The target is RelE, a bacterial toxin from a toxin–antitoxin addiction module.

Target sequence: MKYKIEITEDVKTDLSWFKAQERKEILTGIKEQLLHEPMKETRNRKKLRDNSVAPWELRLGKYRIFYQVDNDIVTVVVISVGMKKHNILYIRGKEIKI

The site is mostly helical, running from Glu9 to Lys31, with Ile5 on a strand and Ile7 in a loop alongside. It mixes basic residues, including Lys12, Arg23 and Lys24, with nonpolar ones such as Trp17, Ala20 and Leu27.

The binder is a nanobody, with this starting sequence: QVQLVESGGGVVQAGGSLRLSCAASGSTSNILQMAWYRQAPGNVRRLVAAINVIRGAINYEDSVRGRFTISRDNAENTVSLQMNSLKPEDTAIYYCNVDYLDGEALEDKDSWGQGTQVTVSS

Folding the sequences together gives this model.
């Protein structure tokens, strides 16, 4: 089953913090990993415990993509995009603790 | 689908000024960055100046810093490059470029203008 993937205006802002080549890598990885089985835990897709960001995390190298899945409408909603540097998560250049 | 129209190129003496303009049309609400590049004969196309449309951050190539000013008009989706204190080494074809997000395809794309010649004579 193929999911629709939606990004928000907040994610557009998150993506503006990356260089064009980095944005291309992130968007390609989102399509490759989340179009199918976005709720199947793998090495790269993790269900997160309760937190202030999102219920799911996709790991693409140093990038972190936080998302939720609405199975009623077969849609993945990307909530935030950040990166890890020295094991610290940054979103829009700010340290975020999950 | 962002279309770009450039204007303002020409021939000027060293020490002179020119103002380039680029108007964007089409799907302009998804533009992330507007920029000017230049290409001298026999060289690769290189960034001159860029403005992040979302955050407003501006970046200049070192050789033009303090002489060139990039600015943007939000209402008309127009980016301009004010070029002062022009030198013969600024001679090039200047290209407008935009990066935009295609939300339907989930792709970061760009568009290029046709280029406008700037010639600085000694």
């Amino acid at each position: 089953m193929k999911y629709k993937i939606e990004i928000t205006e907040d994610v557009k802002t998150d993506l503006s913090w990356f260089k064009a080549q980095e944005r291309k890598e992130i968007l390609t990885g989102i399509k490759e990993q989340l179009l199918h089985e976005p709720m199947k835990e793998t090495r790269n897709r993790k269900k997160l415990r309760d937190n202030s960001v999102a219920p799911w995390e996709l790991r693409l190298g140093k990038y972190r993509i936080f998302y939720q899945v609405d199975n009623d409408i077969v849609t993945v909603v990307v909530i935030s995009v950040g990166m890890k540097k020295h094991n610290i998560l940054y979103i829009r250049g700010k340290e975020i603790k999950i | 689908q962002v279309q770009l129209v450039e204007s303002g190129g020409g021939v000027v003496q060293a020490g002179g000024s020119l103002r380039l303009s680029c108007a964007a049309s089409g799907s302009t609400s998804n533009i992330l960055q507007m920029a000017w590049y230049r290409q001298a004969p026999g060289n690769v196309r290189r960034l001159v100046a860029a403005i992040n449309v979302i955050r407003g951050a501006i970046n200049y190539e070192d050789s033009v810093r303090g002489r060139f000013t990039i600015s943007r008009d939000n209402a008309e989706n127009t980016v301009s490059l004010q070029m002062n204190s022009l030198k013969p080494e600024d001679t090039a074809i200047y290209y407008c470029n935009v990066d935009y997000l295609d939300g339907e395809a989930l792709e970061d794309k760009d568009s290029w203008g046709q280029g406008t010649q700037v010639t600085v004579s000694s």

Residues are numbered sequentially along each chain, not by an antibody scheme. All structures here are computed, so every effect on binding is a prediction and not a measurement. Each candidate is made from the working design, the best so far, and compared with it.

The first candidate puts phenylalanine in place of Arg55, a binder residue in CDR2 that rests against the target's Trp17. Predicted binding is far weaker. No reliable pose emerges, so contacts cannot explain the loss, though arginine's flexibility or polar tip may matter here.

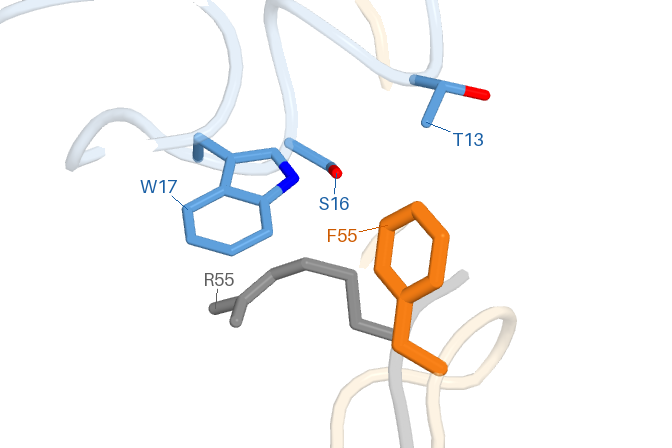
Phenylalanine (orange) in place of Arg55 (gray), overlaid on the earlier pose, with target Thr13, Ser16 and Trp17 in blue. Each close-up shows one of several predicted models, with close polar atoms joined by dashes; the text goes by what most predictions agree on, which may be fewer bonds.

Next come valine in place of Leu32, which lies in CDR1 against the target's Lys12 and Arg23, and leucine in place of Arg55, the neighbor of target Trp17. This candidate ranks worse. Its position on the target is uncertain, and the effects of the two changes cannot be separated.

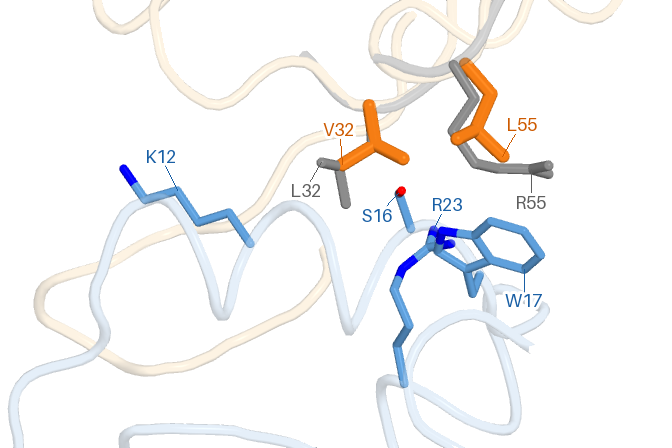
Leucine in place of Arg55 and valine in place of Leu32, with target Lys12, Ser16, Trp17 and Arg23.

In CDR2, Asn52 hydrogen-bonds to the backbone of target Ser16. Aspartate in place of Asn52 is paired with serine in place of Arg55, beside target Trp17. Predicted affinity is much lower, and the model finds no convincing placement. Losing asparagine's hydrogen-bond donor or arginine's reach could be responsible.

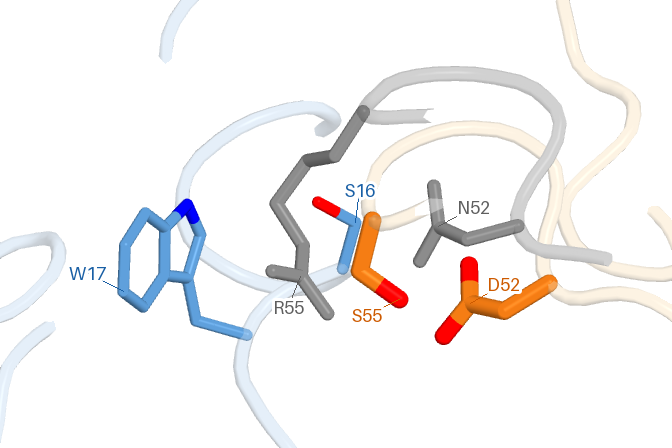
Aspartate in place of Asn52 and serine in place of Arg55, near target Ser16 and Trp17.

Another candidate has lysine in place of Ile54, which touches target Thr13 and Ser16 from CDR2, and glutamine in place of Asp108, a CDR3 residue that lies against target Arg23 and Lys24 and forms a salt bridge with the former. The modelled interaction gets much stronger, and both changes enter the working design.

Lys54 touches target Ser16. Gln108 keeps the old packing, trades the salt bridge for a hydrogen bond and also reaches target Ala20. Its extra length may improve the fit, but either change could supply the gain.

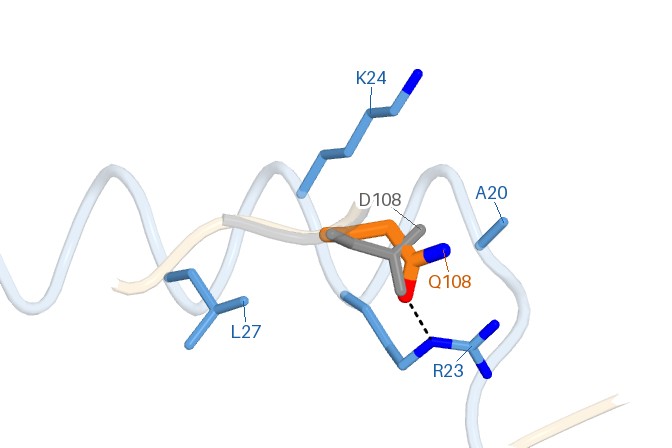
Glutamine in place of Asp108, with target Ala20, Arg23, Lys24 and Leu27.

Glutamate in place of Asp99, a CDR3 salt-bridge partner of target Arg23, now comes with phenylalanine in place of Gln108, which contacts target Ala20, Arg23 and Lys24. Predicted binding is weaker. Glu99 preserves the bridge, while Phe108 reaches target Leu15 and Leu27 but gives up Ala20 and the hydrogen bond to Arg23. The binder's Leu32 also leaves that arginine. The new contacts, here and elsewhere, apparently fail to compensate.

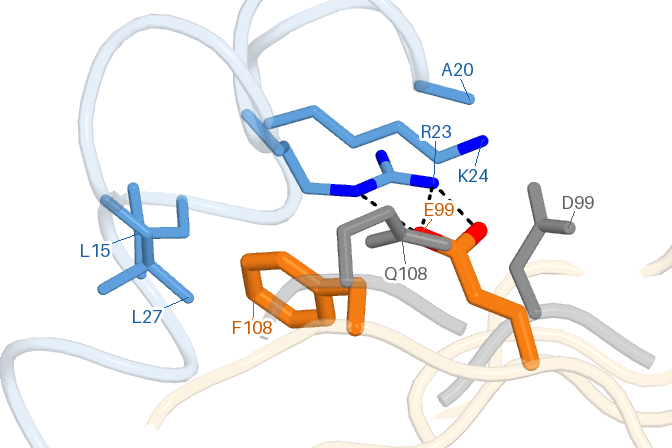
Phenylalanine in place of Gln108 and glutamate in place of Asp99, with target Leu15, Ala20, Arg23 and Leu27.

The next changes are isoleucine in place of Leu32, which now touches target Arg23, and arginine in place of Ala105, whose backbone in CDR3 hydrogen-bonds to target Lys31. Predicted affinity is higher, so both are kept. Ile32 adds contact with target Ser16, and Arg105 makes the same backbone bond as alanine. Isoleucine's branching may suit the helix surface, although neither change is tested alone.

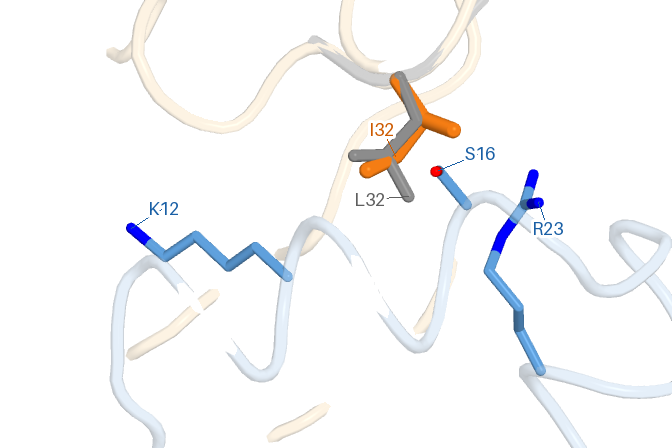
Isoleucine in place of Leu32, beside target Lys12, Ser16 and Arg23.

Gly103 in CDR3 has no steady contact with the target. With leucine in place of Gly103, the candidate ranks better and becomes the working design. Leu103 settles against target Ile7, and covering that nonpolar side chain probably helps. Elsewhere, the binder's Lys54 gains a salt bridge to target Glu9, while its Leu106 loses a backbone hydrogen bond to target Lys31.

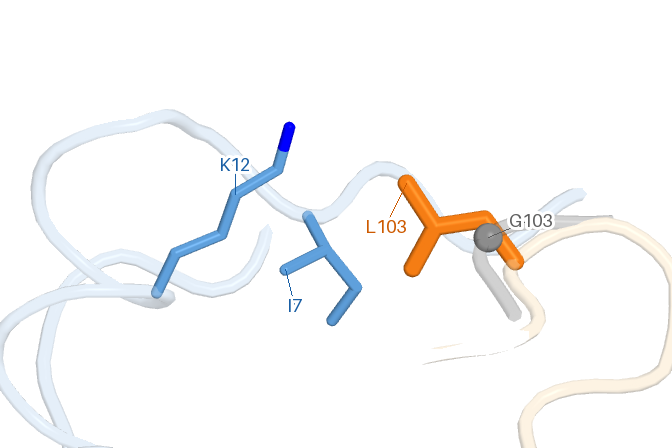
Leucine in place of Gly103, with target Ile7 and Lys12.

Phenylalanine in place of Gln108 returns on its own, replacing the side chain that touches target Ala20 and Lys24 and hydrogen-bonds to Arg23. The modelled interaction gets far weaker. The ring again reaches target Leu15 and Leu27 at the expense of Ala20 and the hydrogen bond. This position seems to need a slender, polar partner for the arginine more than extra nonpolar surface.

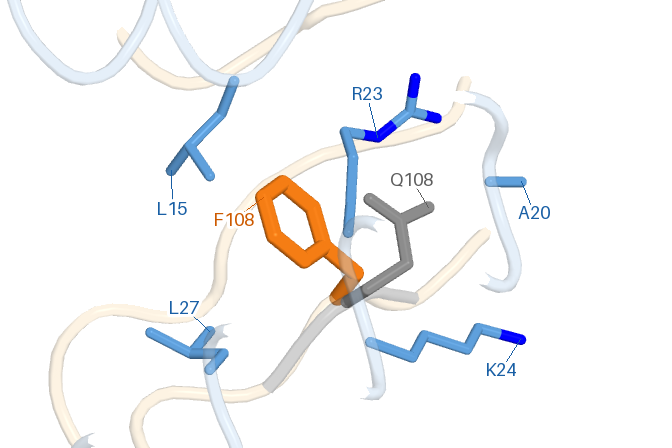
Phenylalanine in place of Gln108, among target Leu15, Ala20, Arg23, Lys24 and Leu27.

Asparagine in place of Asp99, which pairs with target Arg23, is combined with valine in place of Leu106, a CDR3 residue nestled against target Ile5, Ile7 and Lys31. The result is lower predicted affinity. Asn99 offers a hydrogen bond where there was a salt bridge, and the shorter Val106 misses target Ile7. Lost charge pairing and lost packing are both plausible causes.

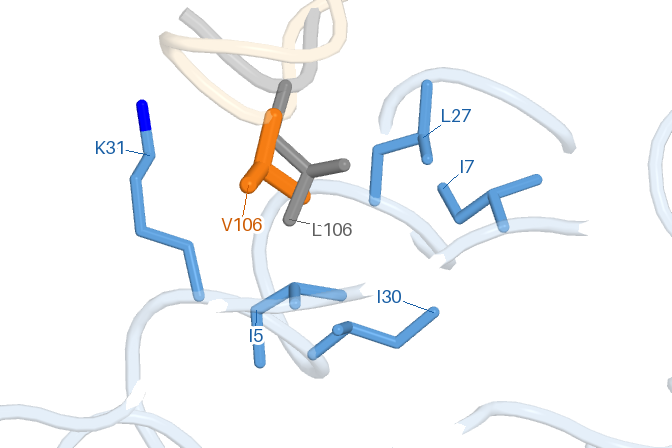
Valine in place of Leu106, with target Ile5, Ile7 and Lys31.

The following candidate carries isoleucine in place of Leu101, which leans on target Lys12 from CDR3, and glutamate in place of Gln108, beside target Ala20, Arg23 and Lys24. Predicted binding is about the same, and the working design stands. Ile101 contacts target Leu27 instead, while Glu108 retains glutamine's packing and forms a salt bridge with target Arg23. Length may count for more than charge at position 108, unless the two changes offset each other.

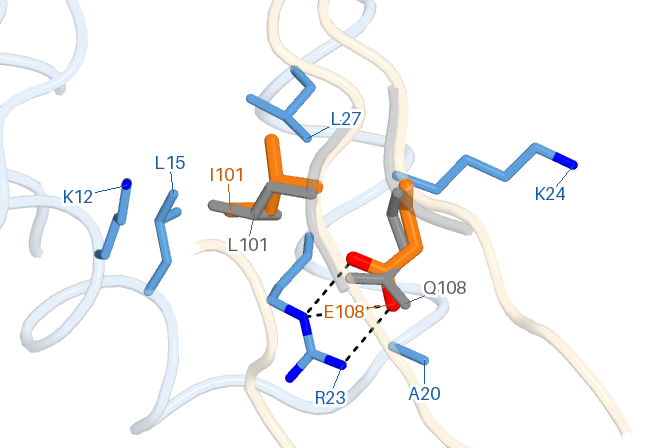
Glutamate in place of Gln108 and isoleucine in place of Leu101, with target Lys12, Ala20, Arg23 and Leu27.

The binder's Lys54 now bridges to target Glu9 and touches Thr13 and Ser16. Valine in place of Lys54 accompanies phenylalanine in place of Gln108, the hydrogen-bond partner of target Arg23. This pairing ranks far worse. Val54 keeps the packing without the salt bridge, Phe108 makes its earlier contacts, and Leu103 leaves target Ile7. Since the phenylalanine is very costly alone, valine's share is unclear.

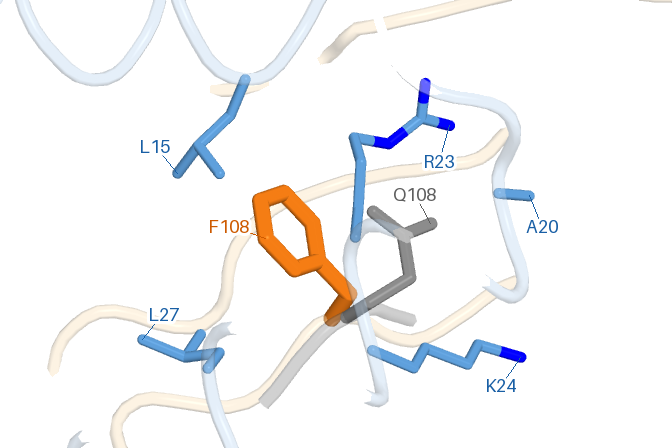
Phenylalanine in place of Gln108, shown with target Leu15, Arg23, Lys24 and Leu27.

Consider tyrosine in place of Ile32, which touches target Ser16 and Arg23, together with aspartate in place of Asn52, which bonds to that serine's backbone. The modelled interaction gets weaker. Tyr32 adds contact with target Leu15 and a hydrogen bond to the backbone of target Lys12. However, Asp52 only grazes the serine, and Lys54 loses target Glu9 and Thr13. The loosening of CDR2 may outweigh what the tyrosine adds.

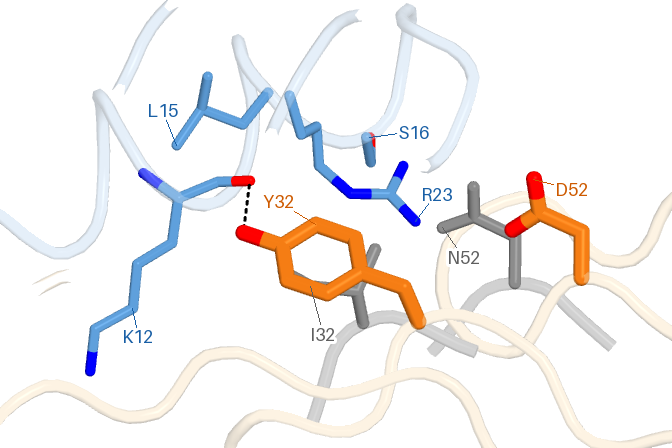
Tyrosine in place of Ile32 and aspartate in place of Asn52, with target Lys12, Leu15, Ser16 and Arg23.

In CDR1, Asn30 hydrogen-bonds to target Lys12. Arginine in place of Asn30 is tried with tyrosine in place of Leu106, which covers target Ile5, Ile7 and Lys31. Predicted affinity is far lower, with no dependable pose to inspect. Arginine might repel the nearby lysine, or tyrosine might be too bulky, but both ideas are conjecture.

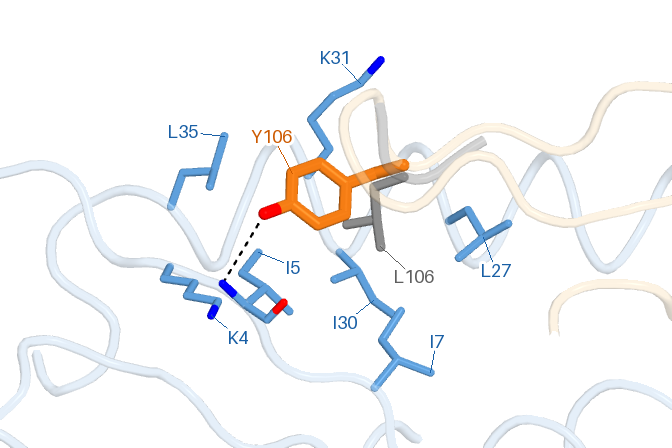
Tyrosine in place of Leu106, near target Ile5, Ile7, Ile30 and Lys31.

Both Leu103 and Leu106 of the binder touch target Ile7, and the latter also meets Ile5 and Lys31. With tyrosine in place of Leu103 and proline in place of Leu106, predicted binding is much weaker. Tyr103 holds target Ile7 and adds Leu27, but Pro106 abandons both isoleucines and sits against target Leu27, Thr28 and Lys31. That lysine loses its hydrogen bond to the binder's Arg105 backbone and its salt bridge to the binder's Glu107, suggesting that the CDR3 loop has shifted.

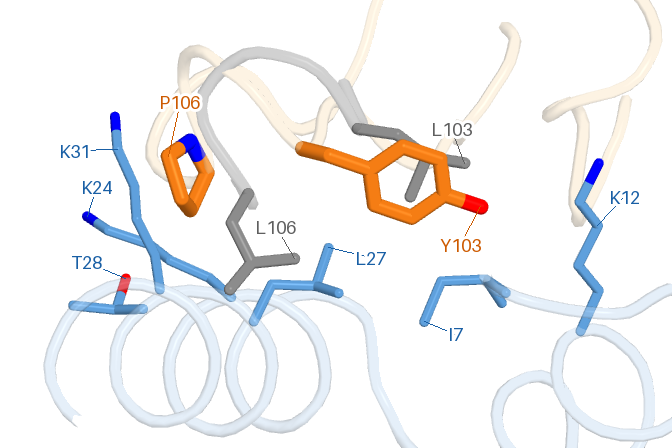
Proline in place of Leu106 and tyrosine in place of Leu103, with the old binder overlaid on the new pose beside target Ile7, Leu27, Thr28 and Lys31.

Tyrosine in place of Arg55, now against target Ser16 and Trp17, is joined by aspartate in place of Gln108, which contacts target Ala20, Arg23 and Lys24. The candidate ranks worse. Tyr55 keeps the same neighbors, while Asp108 restores the original salt bridge but falls short of target Ala20. That fits a preference for length at 108, though the tyrosine may also contribute.

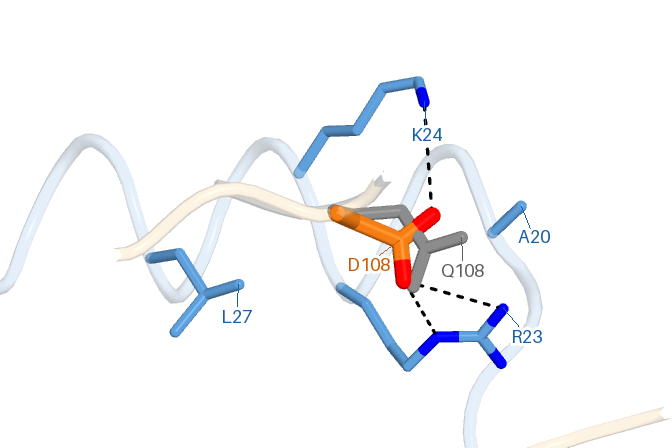
Aspartate in place of Gln108, with target Ala20, Arg23 and Lys24.

A further candidate has aspartate in place of Asn52, the partner of the target's Ser16 backbone, and glycine in place of Leu106, which rests on target Ile5, Ile7 and Lys31. The modelled interaction gets far weaker, and the binder cannot be placed with confidence. Removing a nonpolar side chain and a hydrogen-bond donor together plausibly undermines both CDR3 and CDR2.

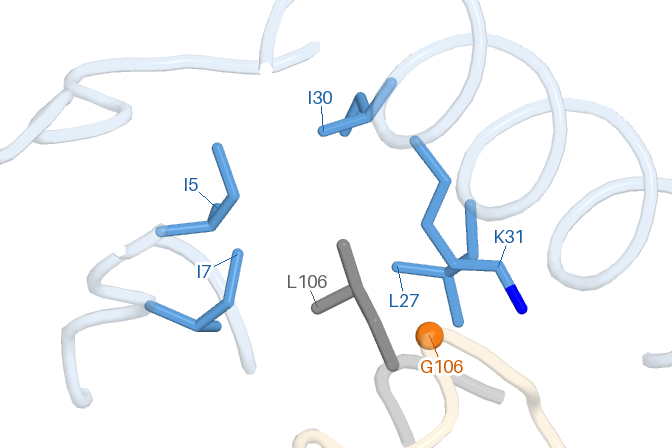
Glycine in place of Leu106, overlaid on the earlier pose with target Ile5, Ile7 and Lys31.

The best design overall carries Ile32, Lys54, Leu103, Arg105 and Gln108. It ranks far better than the starting nanobody, and its interface is predicted with confidence.

Final sequence: QVQLVESGGGVVQAGGSLRLSCAASGSTSNIIQMAWYRQAPGNVRRLVAAINVKRGAINYEDSVRGRFTISRDNAENTVSLQMNSLKPEDTAIYYCNVDYLDLERLEQKDSWGQGTQVTVSS

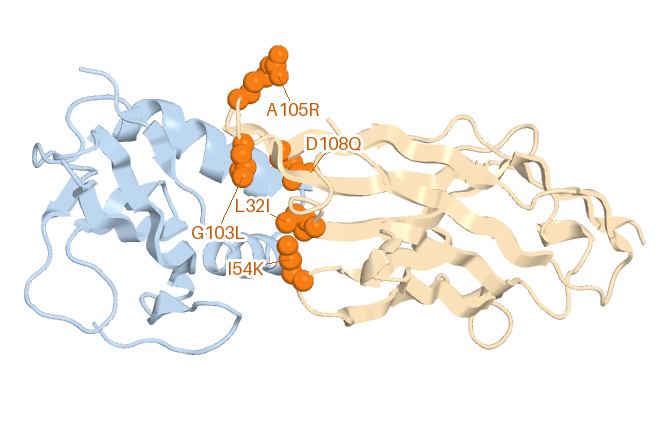
The whole final complex, with the target pale blue, the binder pale orange and the side chains that differ from the start as orange spheres.

The predictions favor a binder that gives this target's charged residues polar partners and covers its isoleucines with aliphatic side chains. CDR3 carries much of the interface: Leu103 and Leu106 cover the patch at target Ile5 and Ile7, Asp99 pairs with target Arg23, and Glu107 and the backbone at 105 hold target Lys31. Binder position 108 suits a polar side chain long enough to reach target Ala20, meaning glutamine or possibly glutamate.

In the other loops, the predictions favor Ile32 against target Ser16 and Arg23, Asn52 bonded to that serine's backbone, Lys54 within reach of target Glu9, and Arg55 against target Trp17. Several of these preferences rest on paired changes and remain tentative.

The clearest thing to avoid is phenylalanine at binder position 55 or 108, since each alone sharply lowers predicted affinity. Paired changes also argue against aspartate at 52 and against replacing Leu106 with a smaller, aromatic or rigid residue. Extra nonpolar contact looks most useful where the binder makes none, and a poor trade where it costs target Arg23 a polar partner.